The target was a DUF86 domain-containing protein: MDLQTRVLTIISDIDRFFRDYEKITSEGAIQDADTTRFHAISMVLFTILNLSFELGEEVIGYRHAGLPSTYRDIFRILWEEKLIDENIREKMSHMVYYRNRLAHQYAGLNREDIDAIISNIDVIKNYIQKMKVALKEVSSC

The starting antibody Fv, numbered sequentially along each chain: VH: EVQLQESGPSLVKPSQTLSLTCSVTGVEEEEQSGNWIRKFPGNKFEYMGYILISGRTYYNPSLKSRISFTRDTSKNQFYLKLNSVTTEDTATYYCAISYKNIWGAGTTVTVSS VL: DVVMTQSPVSLPVSLGDQASISCRSSQSLLNRGGNSYLHWFLQKPGQSPKLLIYKDSYRLSGVPDRFSGSGSGTDFTFKISRVEAEDLGVYFCFQGLYLPYTFGGGTKLEIK

A model of the two together, with the target as the first chain:
């Protein structure tokens, strides 16, 4: 799969999962007893985080900025290349912690973890927009 | 401290498949990229390729379709298979999780009848 | 493939001398951000390669300041201001910009 196709697919999937996120969260607060909405939002947030990280990995490759070793390395490299600021770097690096907790769903993601990710959703959106700008020539807005 | 250890056979016969394992310790994250590099006799290095954090792979065209990488993130291991080896594949094989900075100790593989 | 031409092949020195190693690439190693993706490694016998200088001129943390790198997009120089016994070994340049990544042929730093 070539670069343009990979990038367009990632962006399309991100947009779709954000629409799901908005639908789930616009229905009001997620009650602890609403197991269906709790699992739905958990899966949506996990997918948004993974796609966000993957988009960053594609930017690094396109910019010829080396190879990240780990998810946290993605944000360090993007910051060193002046594609994101320190606030985005710090916040997105911390989202790796929540992504790892979501990956271990058997151990149970709690309400506080979901609320923490949601409270940073604007930073995640800002990060994605900066990655879209860095890939503008590839994605043909 | 992050450490890498290559393991596998030290001797492989021509036409066989070389299989190597890289074991990673000291990393908190379950997913990481992996790299394979080899050094031929005479101080000639060849970058063999990578497996990205996303799982996407790159292989040096010099190895054509003989090479494949896989990984098991639950074990913090990634793997190299090199098919149809010849004596020209005799080398020291290194794994790295940062191709420029964090390398294993290397394992010497001889391809001989 | 980007060809990395490294010279000299062997560099005999006395302890305390300055050492200088040249590396040329067949293509510019500047990325869009203006960073040159040329790196310098030392390999001692029986050891794995150790990164000393990355992105042309940045020393890795813990590398003594007697080591330095400089260059343009195609011509790069690695220097040791005062050679110490622990500096002996084979030095390699490496380009990490274009796949497949490629290495120079090595420079053996050895005592006269």
């Amino acid at each position: 799969m070539d670069l343009q196709t990979r990038v367009l697919t990632i962006i399309s999937d991100i947009d779709r999962f954000f629409r799901d996120y908005e639908k789930i969260t616009s229905e009001g607060a997620i009650q602890d007893a609403d197991t269906t909405r709790f699992h739905a939002i958990s899966m949506v947030l996990f997918t948004i985080l993974n796609l966000s990280f993957e988009l960053g990995e594609e930017v690094i490759g396109y910019r010829h900025a080396g190879l990240p070793s780990t998810y946290r390395d993605i944000f360090r490299i993007l910051w060193e290349e002046k594609l994101i600021d320190e606030n985005i770097r710090e916040k997105m690096s911390h989202m790796v912690y929540y992504r790892n907790r979501l990956a271990h769903q058997y151990a149970g993601l709690n309400r506080e973890d979901i609320d923490a990710i949601i409270s940073n959703i604007d930073v995640i959106k800002n990060y994605i927009q900066k990655m879209k700008v860095a890939l503008k020539e590839v994605s043909s807005c | 401290e992050v450490q890498l250890q290559e393991s596998g056979p030290s001797l492989v016969k021509p036409s066989q498949t070389l299989s190597l394992t890289c074991s990673v310790t000291g990393v908190e994250e379950e997913e990481q990229s992996g790299n394979w590099i080899r050094k031929f006799p005479g101080n000639k290095f060849e970058y063999m390729g990578y497996i990205l954090i996303s799982g996407r792979t790159y292989y040096n065209p010099s190895l054509k379709s003989r090479i494949s990488f896989t990984r098991d993130t639950s074990k913090n291991q990634f793997y190299l298979k090199l098919n149809s080896v010849t004596t020209e594949d005799t080398a020291t094989y290194y794994c790295a999780i940062s191709y420029k900075n964090i390398w294993g100790a290397g394992t010497t593989v001889t391809v001989s009848s | 493939d980007v060809v990395m031409t490294q010279s000299p092949v062997s560099l005999p020195v006395s302890l305390g001398d300055q050492a200088s190693i040249s590396c040329r690439s067949s293509q510019s190693l500047l990325n869009r951000g203006g960073n040159s993706y040329l790196h310098w490694f030392l390999q001692k016998p029986g050891q794995s390669p150790k990164l000393l200088i990355y992105k042309d001129s940045y020393r890795l943390s813990g590398v003594p300041d007697r080591f330095s790198g400089s260059g343009s997009g195609t011509d790069f120089t690695f220097k040791i201001s005062r050679v110490e016994a622990e500096d002996l070994g084979v030095y390699f340049c490496f380009q990490g910009l274009y796949l497949p990544y490629t290495f120079g042929g090595g420079t053996k730093l050895e005592i006269k």

Every structure and binding outcome here was predicted by computation, and nothing was measured.

## Heavy-chain L52V and R56S

With heavy-chain L52V and R56S in the sequence, predicted affinity was far lower. Leu52 had packed against the target's Glu57, which the shorter valine only grazed. Arg56 had formed a salt bridge with target Glu58, while serine made no lasting contact. Both side chains probably lacked the reach for this acidic patch.

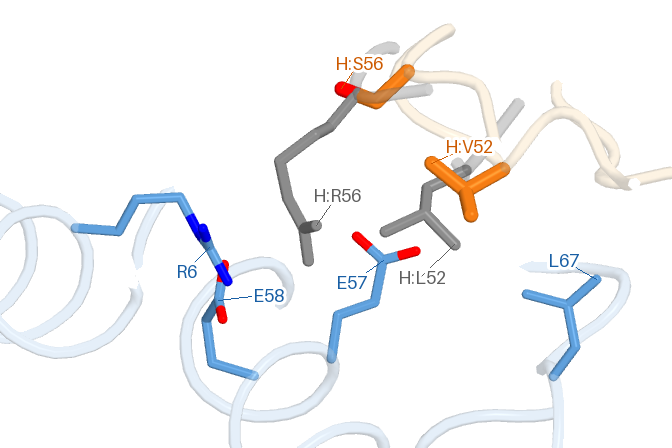
Heavy-chain L52V and R56S near target Glu57 and Glu58, with old side chains gray, new ones orange and target residues blue. The close-ups each come from a single predicted structure, whose polar contacts are dashed; the text follows the consensus of the predictions, so the two can differ.

## Heavy-chain Q32D and Y99K

Heavy-chain Q32D and Y99K sharply weakened predicted binding. Gln32 had brushed the target's Ser69 and Thr70, and Tyr99 had rested against its Gly66 and Leu67. The variant could not be placed reliably, so the effect of each new charge remained unclear.

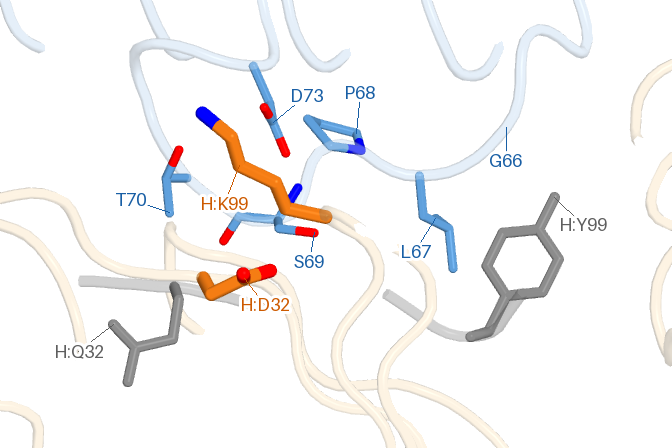
Heavy-chain Q32D and Y99K overlaid on the earlier pose, beside target Gly66 to Thr70.

## Heavy-chain E30P and light-chain N35H

With heavy-chain E30P and light-chain N35H, the modelled interface bound better. Pro30 traded glutamate's hydrogen bond to target His104 for packing against Asn100 and His104, and neighboring heavy-chain Glu31 took over the bond. His35 kept asparagine's hydrogen bond to target Glu81 and added packing. Either ring may have improved the fit, and both were carried forward.

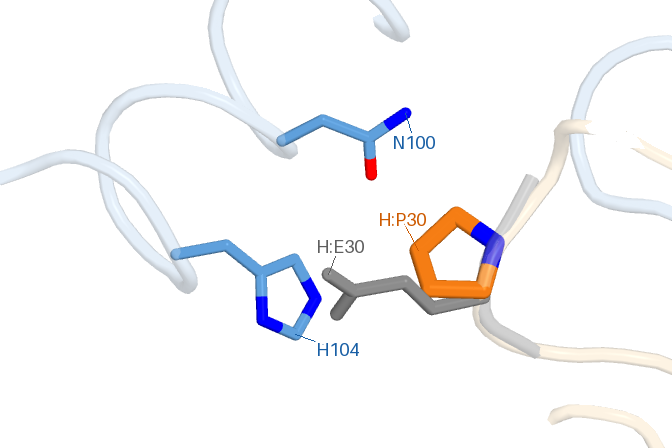
Heavy-chain E30P beside target Asn100 and His104.

## Heavy-chain S54A, I97L and S98T, light-chain L97I

Heavy-chain S54A, I97L and S98T with light-chain L97I were predicted to leave binding about unchanged. Ala54 lost serine's side-chain hydrogen bond to target Glu57 but kept the backbone one, while Leu97 and Thr98 preserved their predecessors' contacts. Light-chain Ile97 still packed against target His64, without the backbone bond. Those lost bonds seemed dispensable, and the baseline stayed.

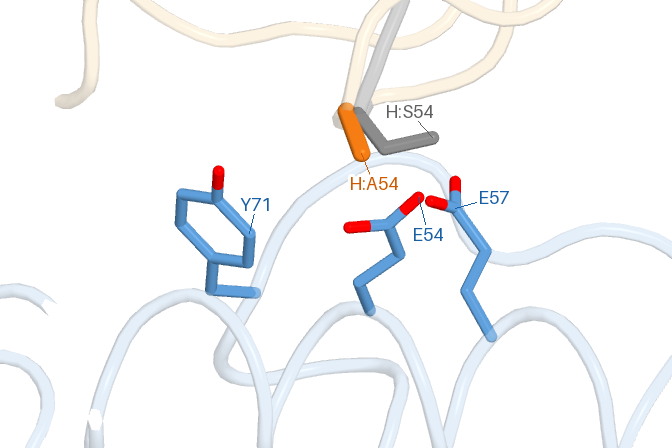
Heavy-chain S54A near target Glu54, Glu57 and Tyr71.

## Light-chain H35Y and L97M

Predicted affinity increased following light-chain H35Y and L97M. Tyr35 still packed against target Glu81, but its hydrogen bond went to the backbone of Glu80, plausibly thanks to its longer reach. Met97 met target His64 just as leucine had. The pair entered the baseline, their separate contributions unknown.

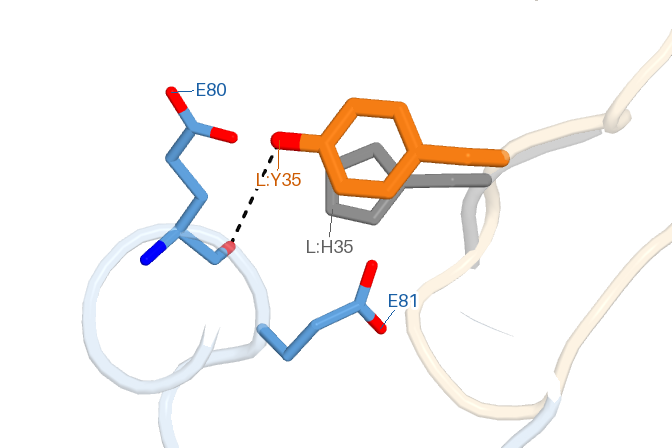
Light-chain H35Y beside target Glu80 and Glu81.

## Heavy-chain S33T and I53P, light-chain R32K and Y37R

The variant with heavy-chain S33T and I53P plus light-chain R32K and Y37R outperformed the baseline in prediction. Thr33 kept serine's hydrogen bonds to the backbone of target Pro68 and Ser69, and added packing on Ser69. Pro53 gave up isoleucine's broad contacts, including Glu57, but stayed against target Thr70 and Tyr71 and gained a backbone hydrogen bond to Tyr71.

On the light chain, Lys32 lost arginine's salt bridge to target Glu137, and Arg37 lost tyrosine's hydrogen bonds to target Ala65 and Glu81. A snugger, stiffer heavy-chain fit may have outweighed these losses. All four substitutions were kept.

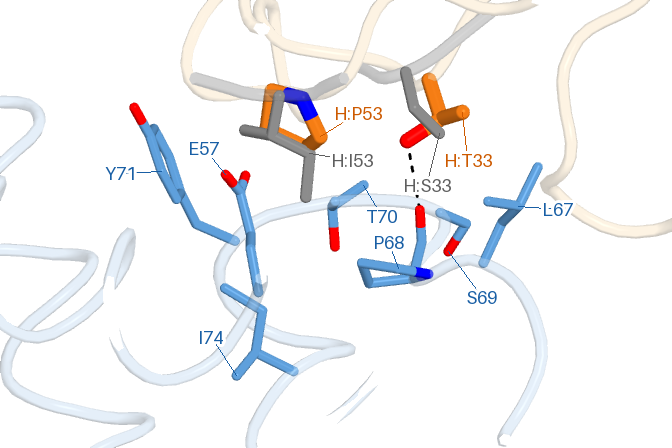
Heavy-chain S33T and I53P along target Pro68 to Tyr71.

## Heavy-chain E29Y and R56T, light-chain K32Y and Y35W

Once heavy-chain E29Y and R56T and light-chain K32Y and Y35W were in place, computed affinity was much lower. Tyr29 and Thr56 forfeited the salt bridges to target Arg72 and Glu58, and neither new light-chain aromatic found a stable contact. The binder shifted and let go of target His104, suggesting that the charge pairs had helped position it.

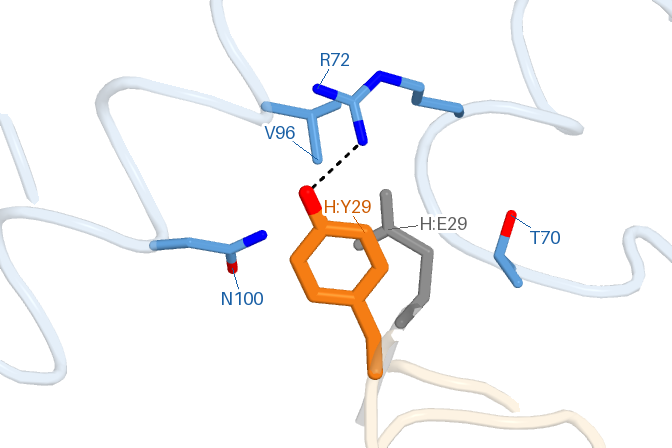
Heavy-chain E29Y near target Thr70, Arg72 and Asn100.

## Heavy-chain P53G and light-chain Y98N

Heavy-chain P53G and light-chain Y98N greatly weakened modelled binding. Glycine lost proline's hold on target Thr70 and Tyr71, and asparagine only skimmed target His64, where tyrosine had packed. The heavy-chain contacts with target His104 also vanished. Removing both rings probably cost packing surface, and glycine may have loosened its loop.

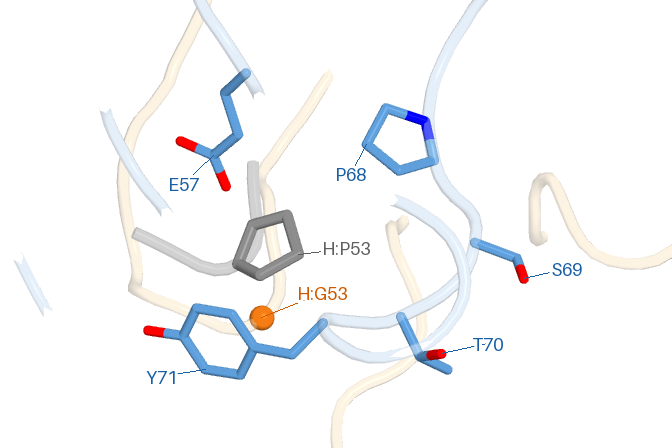
Heavy-chain P53G near target Thr70 and Tyr71.

## Heavy-chain S98A and Y99S

With heavy-chain S98A and Y99S, the predicted interface bound about as well, and the baseline was retained. Ala98 packed against target Ser69 as serine had. Tyr99 had only grazed that residue in this baseline, so shrinking it apparently cost little.

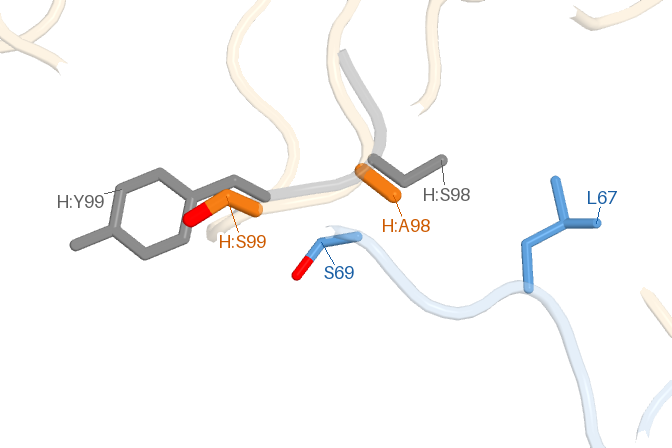
Heavy-chain S98A and Y99S near target Leu67 and Ser69.

## Heavy-chain E29M, N35R and R56L, light-chain Y101Q

Heavy-chain E29M, N35R and R56L with light-chain Y101Q were predicted to make a far poorer binder. No dependable complex emerged. The substitutions removed the charges that had paired with target Arg72 and Glu58, took away Tyr101's ring from target Leu67, and put a long arginine near that leucine. Any of these could have contributed.

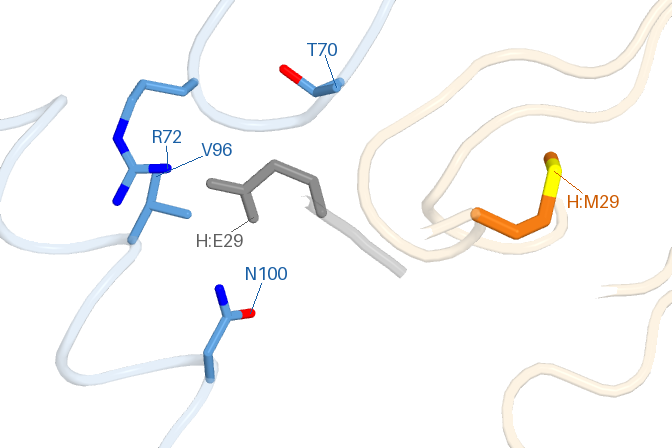
Heavy-chain E29M overlaid on the earlier pose, near target Arg72 and Asn100.

## Heavy-chain E31N and T33H

Expected affinity fell steeply following heavy-chain E31N and T33H. The variant's position on the target was uncertain. Neutral asparagine could not reproduce Glu31's salt bridge to target Arg99, and histidine may have been too bulky where Thr33 had nestled against the target's Pro68 and Ser69.

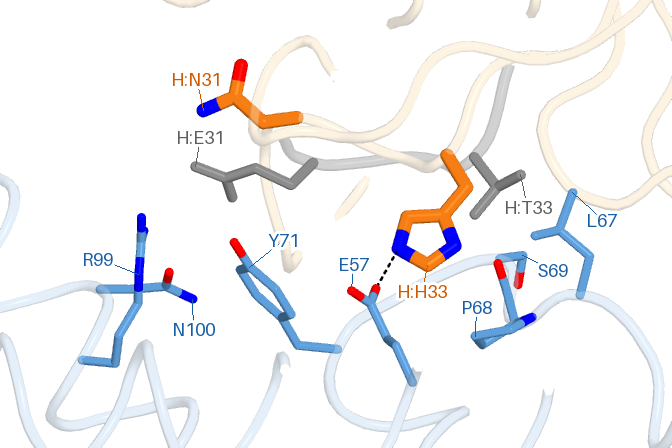
Heavy-chain E31N and T33H near target Pro68, Ser69 and Arg99.

## Heavy-chain E31P and L52R

The heavy-chain E31P and L52R variant badly underperformed the baseline in prediction. Pro31 lost glutamate's contacts with target Tyr71, Arg99 and His104. Arg52 gained salt bridges to target Glu57 and Glu58, but lost leucine's packing on Pro68 and sat near the like-charged Arg6. The new charge pairs apparently could not offset these costs.

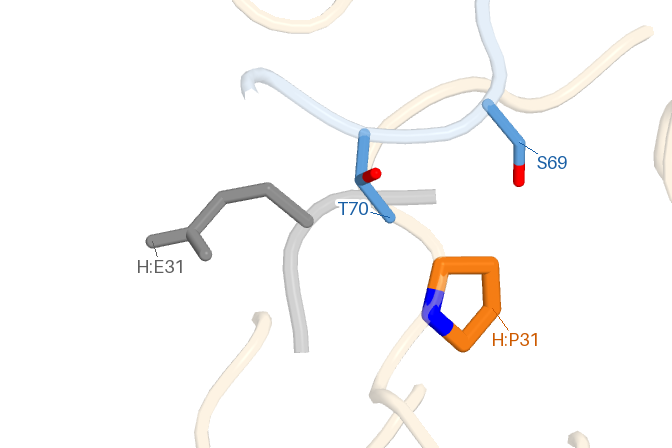
Heavy-chain E31P near target Ser69 and Thr70, with the old binder overlaid on the new pose.

## Heavy-chain R56P and light-chain Y98K

With heavy-chain R56P and light-chain Y98K, modelled affinity was far lower. Proline gave up arginine's salt bridge to target Glu58, and lysine lost tyrosine's packing on target His64. Light-chain Met97 also left His64, and heavy-chain contacts with target His104 disappeared, suggesting that the disturbance spread across the interface.

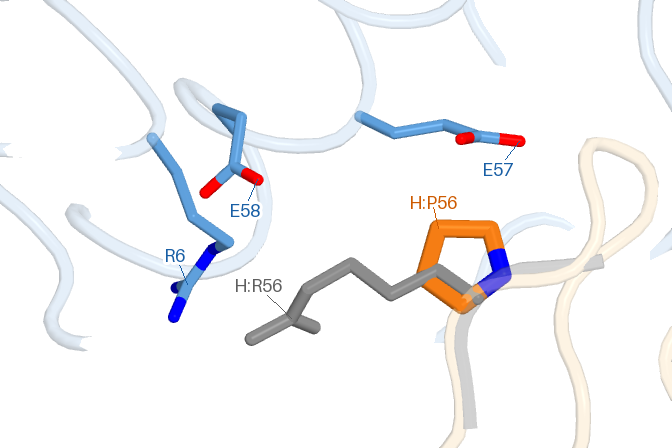
Heavy-chain R56P near target Arg6, Glu57 and Glu58.

## Heavy-chain Q32E and S98K

Heavy-chain Q32E and S98K markedly weakened predicted binding. Glu32 packed against target Thr70, which glutamine had only brushed, and Lys98 kept serine's contact with target Ser69. The contacts did not explain the drop, though burying unpaired charges against this loop could have been costly.

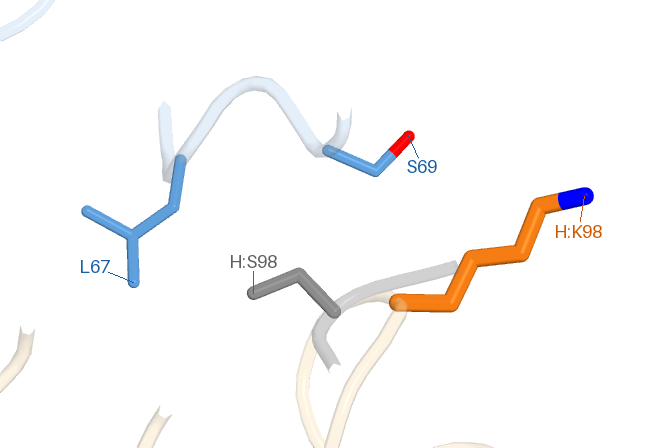
Heavy-chain S98K near target Leu67 and Ser69.

## Heavy-chain Y99D and light-chain R37T

With heavy-chain Y99D and light-chain R37T, the computed interface bound much as before. Asp99 gained a backbone hydrogen bond to target Ser69, while Thr37 lost arginine's packing on target Ala65. These changes may have been minor or may have cancelled out, and neither was kept.

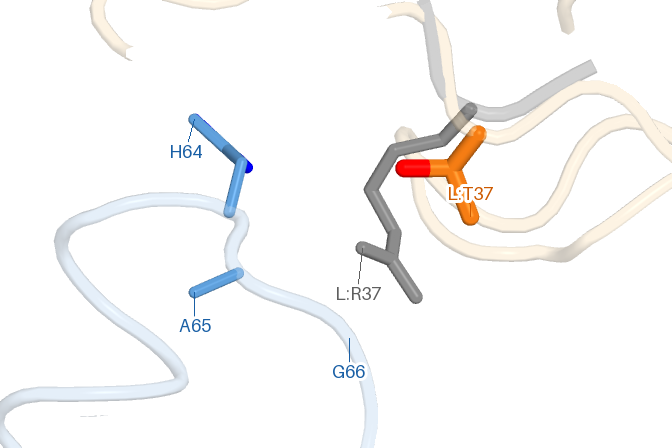
Light-chain R37T near target His64, Ala65 and Gly66.

## Heavy-chain T33P, N35L and Y99F, light-chain Y35L

Heavy-chain T33P, N35L and Y99F with light-chain Y35L were predicted to leave a much poorer binder. No trustworthy placement was found. Of the replaced residues, only Thr33 had been firmly engaged. Proline lacks both its hydroxyl and its backbone NH, making lost bonds to target Pro68 and Ser69 a plausible cause.

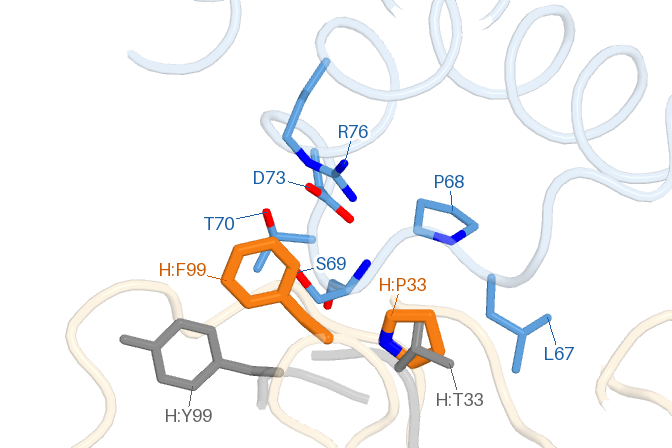
Heavy-chain T33P and Y99F overlaid on the earlier pose, near target Leu67 to Thr70.

## Heavy-chain S54R and light-chain M97F

Predicted affinity decreased sharply following heavy-chain S54R and light-chain M97F. Arg54 traded serine's hydrogen bonds to target Glu57 for a hydrogen bond to Asn50 and a salt bridge to Glu54. Phe97 kept the packing on target His64 and added a backbone bond. However, heavy-chain Pro53 lost its bond to target Tyr71 and the His104 contacts disappeared, so the larger side chains may have unseated the binder.

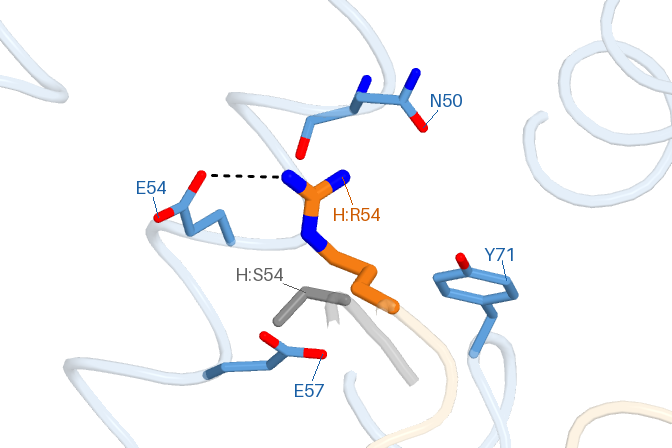
Heavy-chain S54R among target Asn50, Glu54, Glu57 and Tyr71.

## The final design and the target's preferences

The best design carried heavy-chain E30P, S33T and I53P with light-chain R32K, N35Y, Y37R and L97M. Its interface was modelled confidently, and it was predicted to bind far better than the starting antibody.

Its sequence was: VH: EVQLQESGPSLVKPSQTLSLTCSVTGVEEPEQTGNWIRKFPGNKFEYMGYILPSGRTYYNPSLKSRISFTRDTSKNQFYLKLNSVTTEDTATYYCAISYKNIWGAGTTVTVSS VL: DVVMTQSPVSLPVSLGDQASISCRSSQSLLNKGGYSRLHWFLQKPGQSPKLLIYKDSYRLSGVPDRFSGSGSGTDFTFKISRVEAEDLGVYFCFQGMYLPYTFGGGTKLEIK

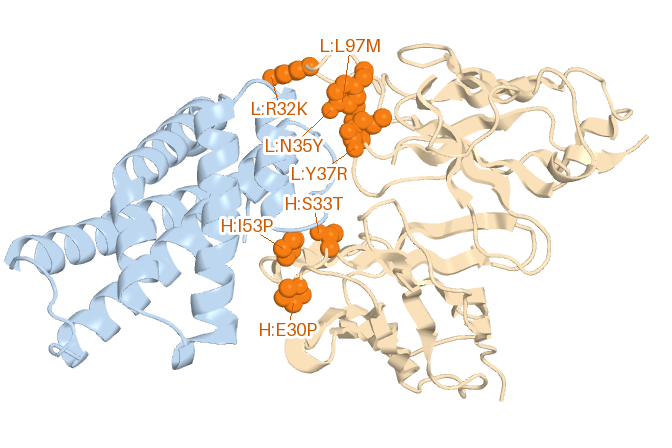
The final complex, with the target pale blue, the binder pale orange and side chains that differ from the start as orange spheres.

Substitutions always came in groups, so preferences at single positions remained inferences. The predictions favored a close fit along the target's loop from His64 to Thr70 and the adjoining Tyr71. That meant a small hydrogen-bonding residue at heavy-chain 33, proline at heavy-chain 53, and light-chain Met97 and Tyr98 against target His64. Heavy-chain Tyr50 and light-chain Tyr101 covered target Leu67.

Around that loop, they favored complementary charges: heavy-chain Glu29 for target Arg72, Glu31 for Arg99 and Arg56 for Glu58. Heavy-chain Pro30 and Glu31 also held target His104, a contact repeatedly lost in variants predicted to bind worse. Heavy-chain 99 and light-chain 37 appeared more forgiving.

The predictions argued against removing those charge pairs, placing an acid at heavy-chain 32, or putting bulky side chains at heavy-chain 33, 54 or 98. New salt bridges did not rescue variants that lost established contacts.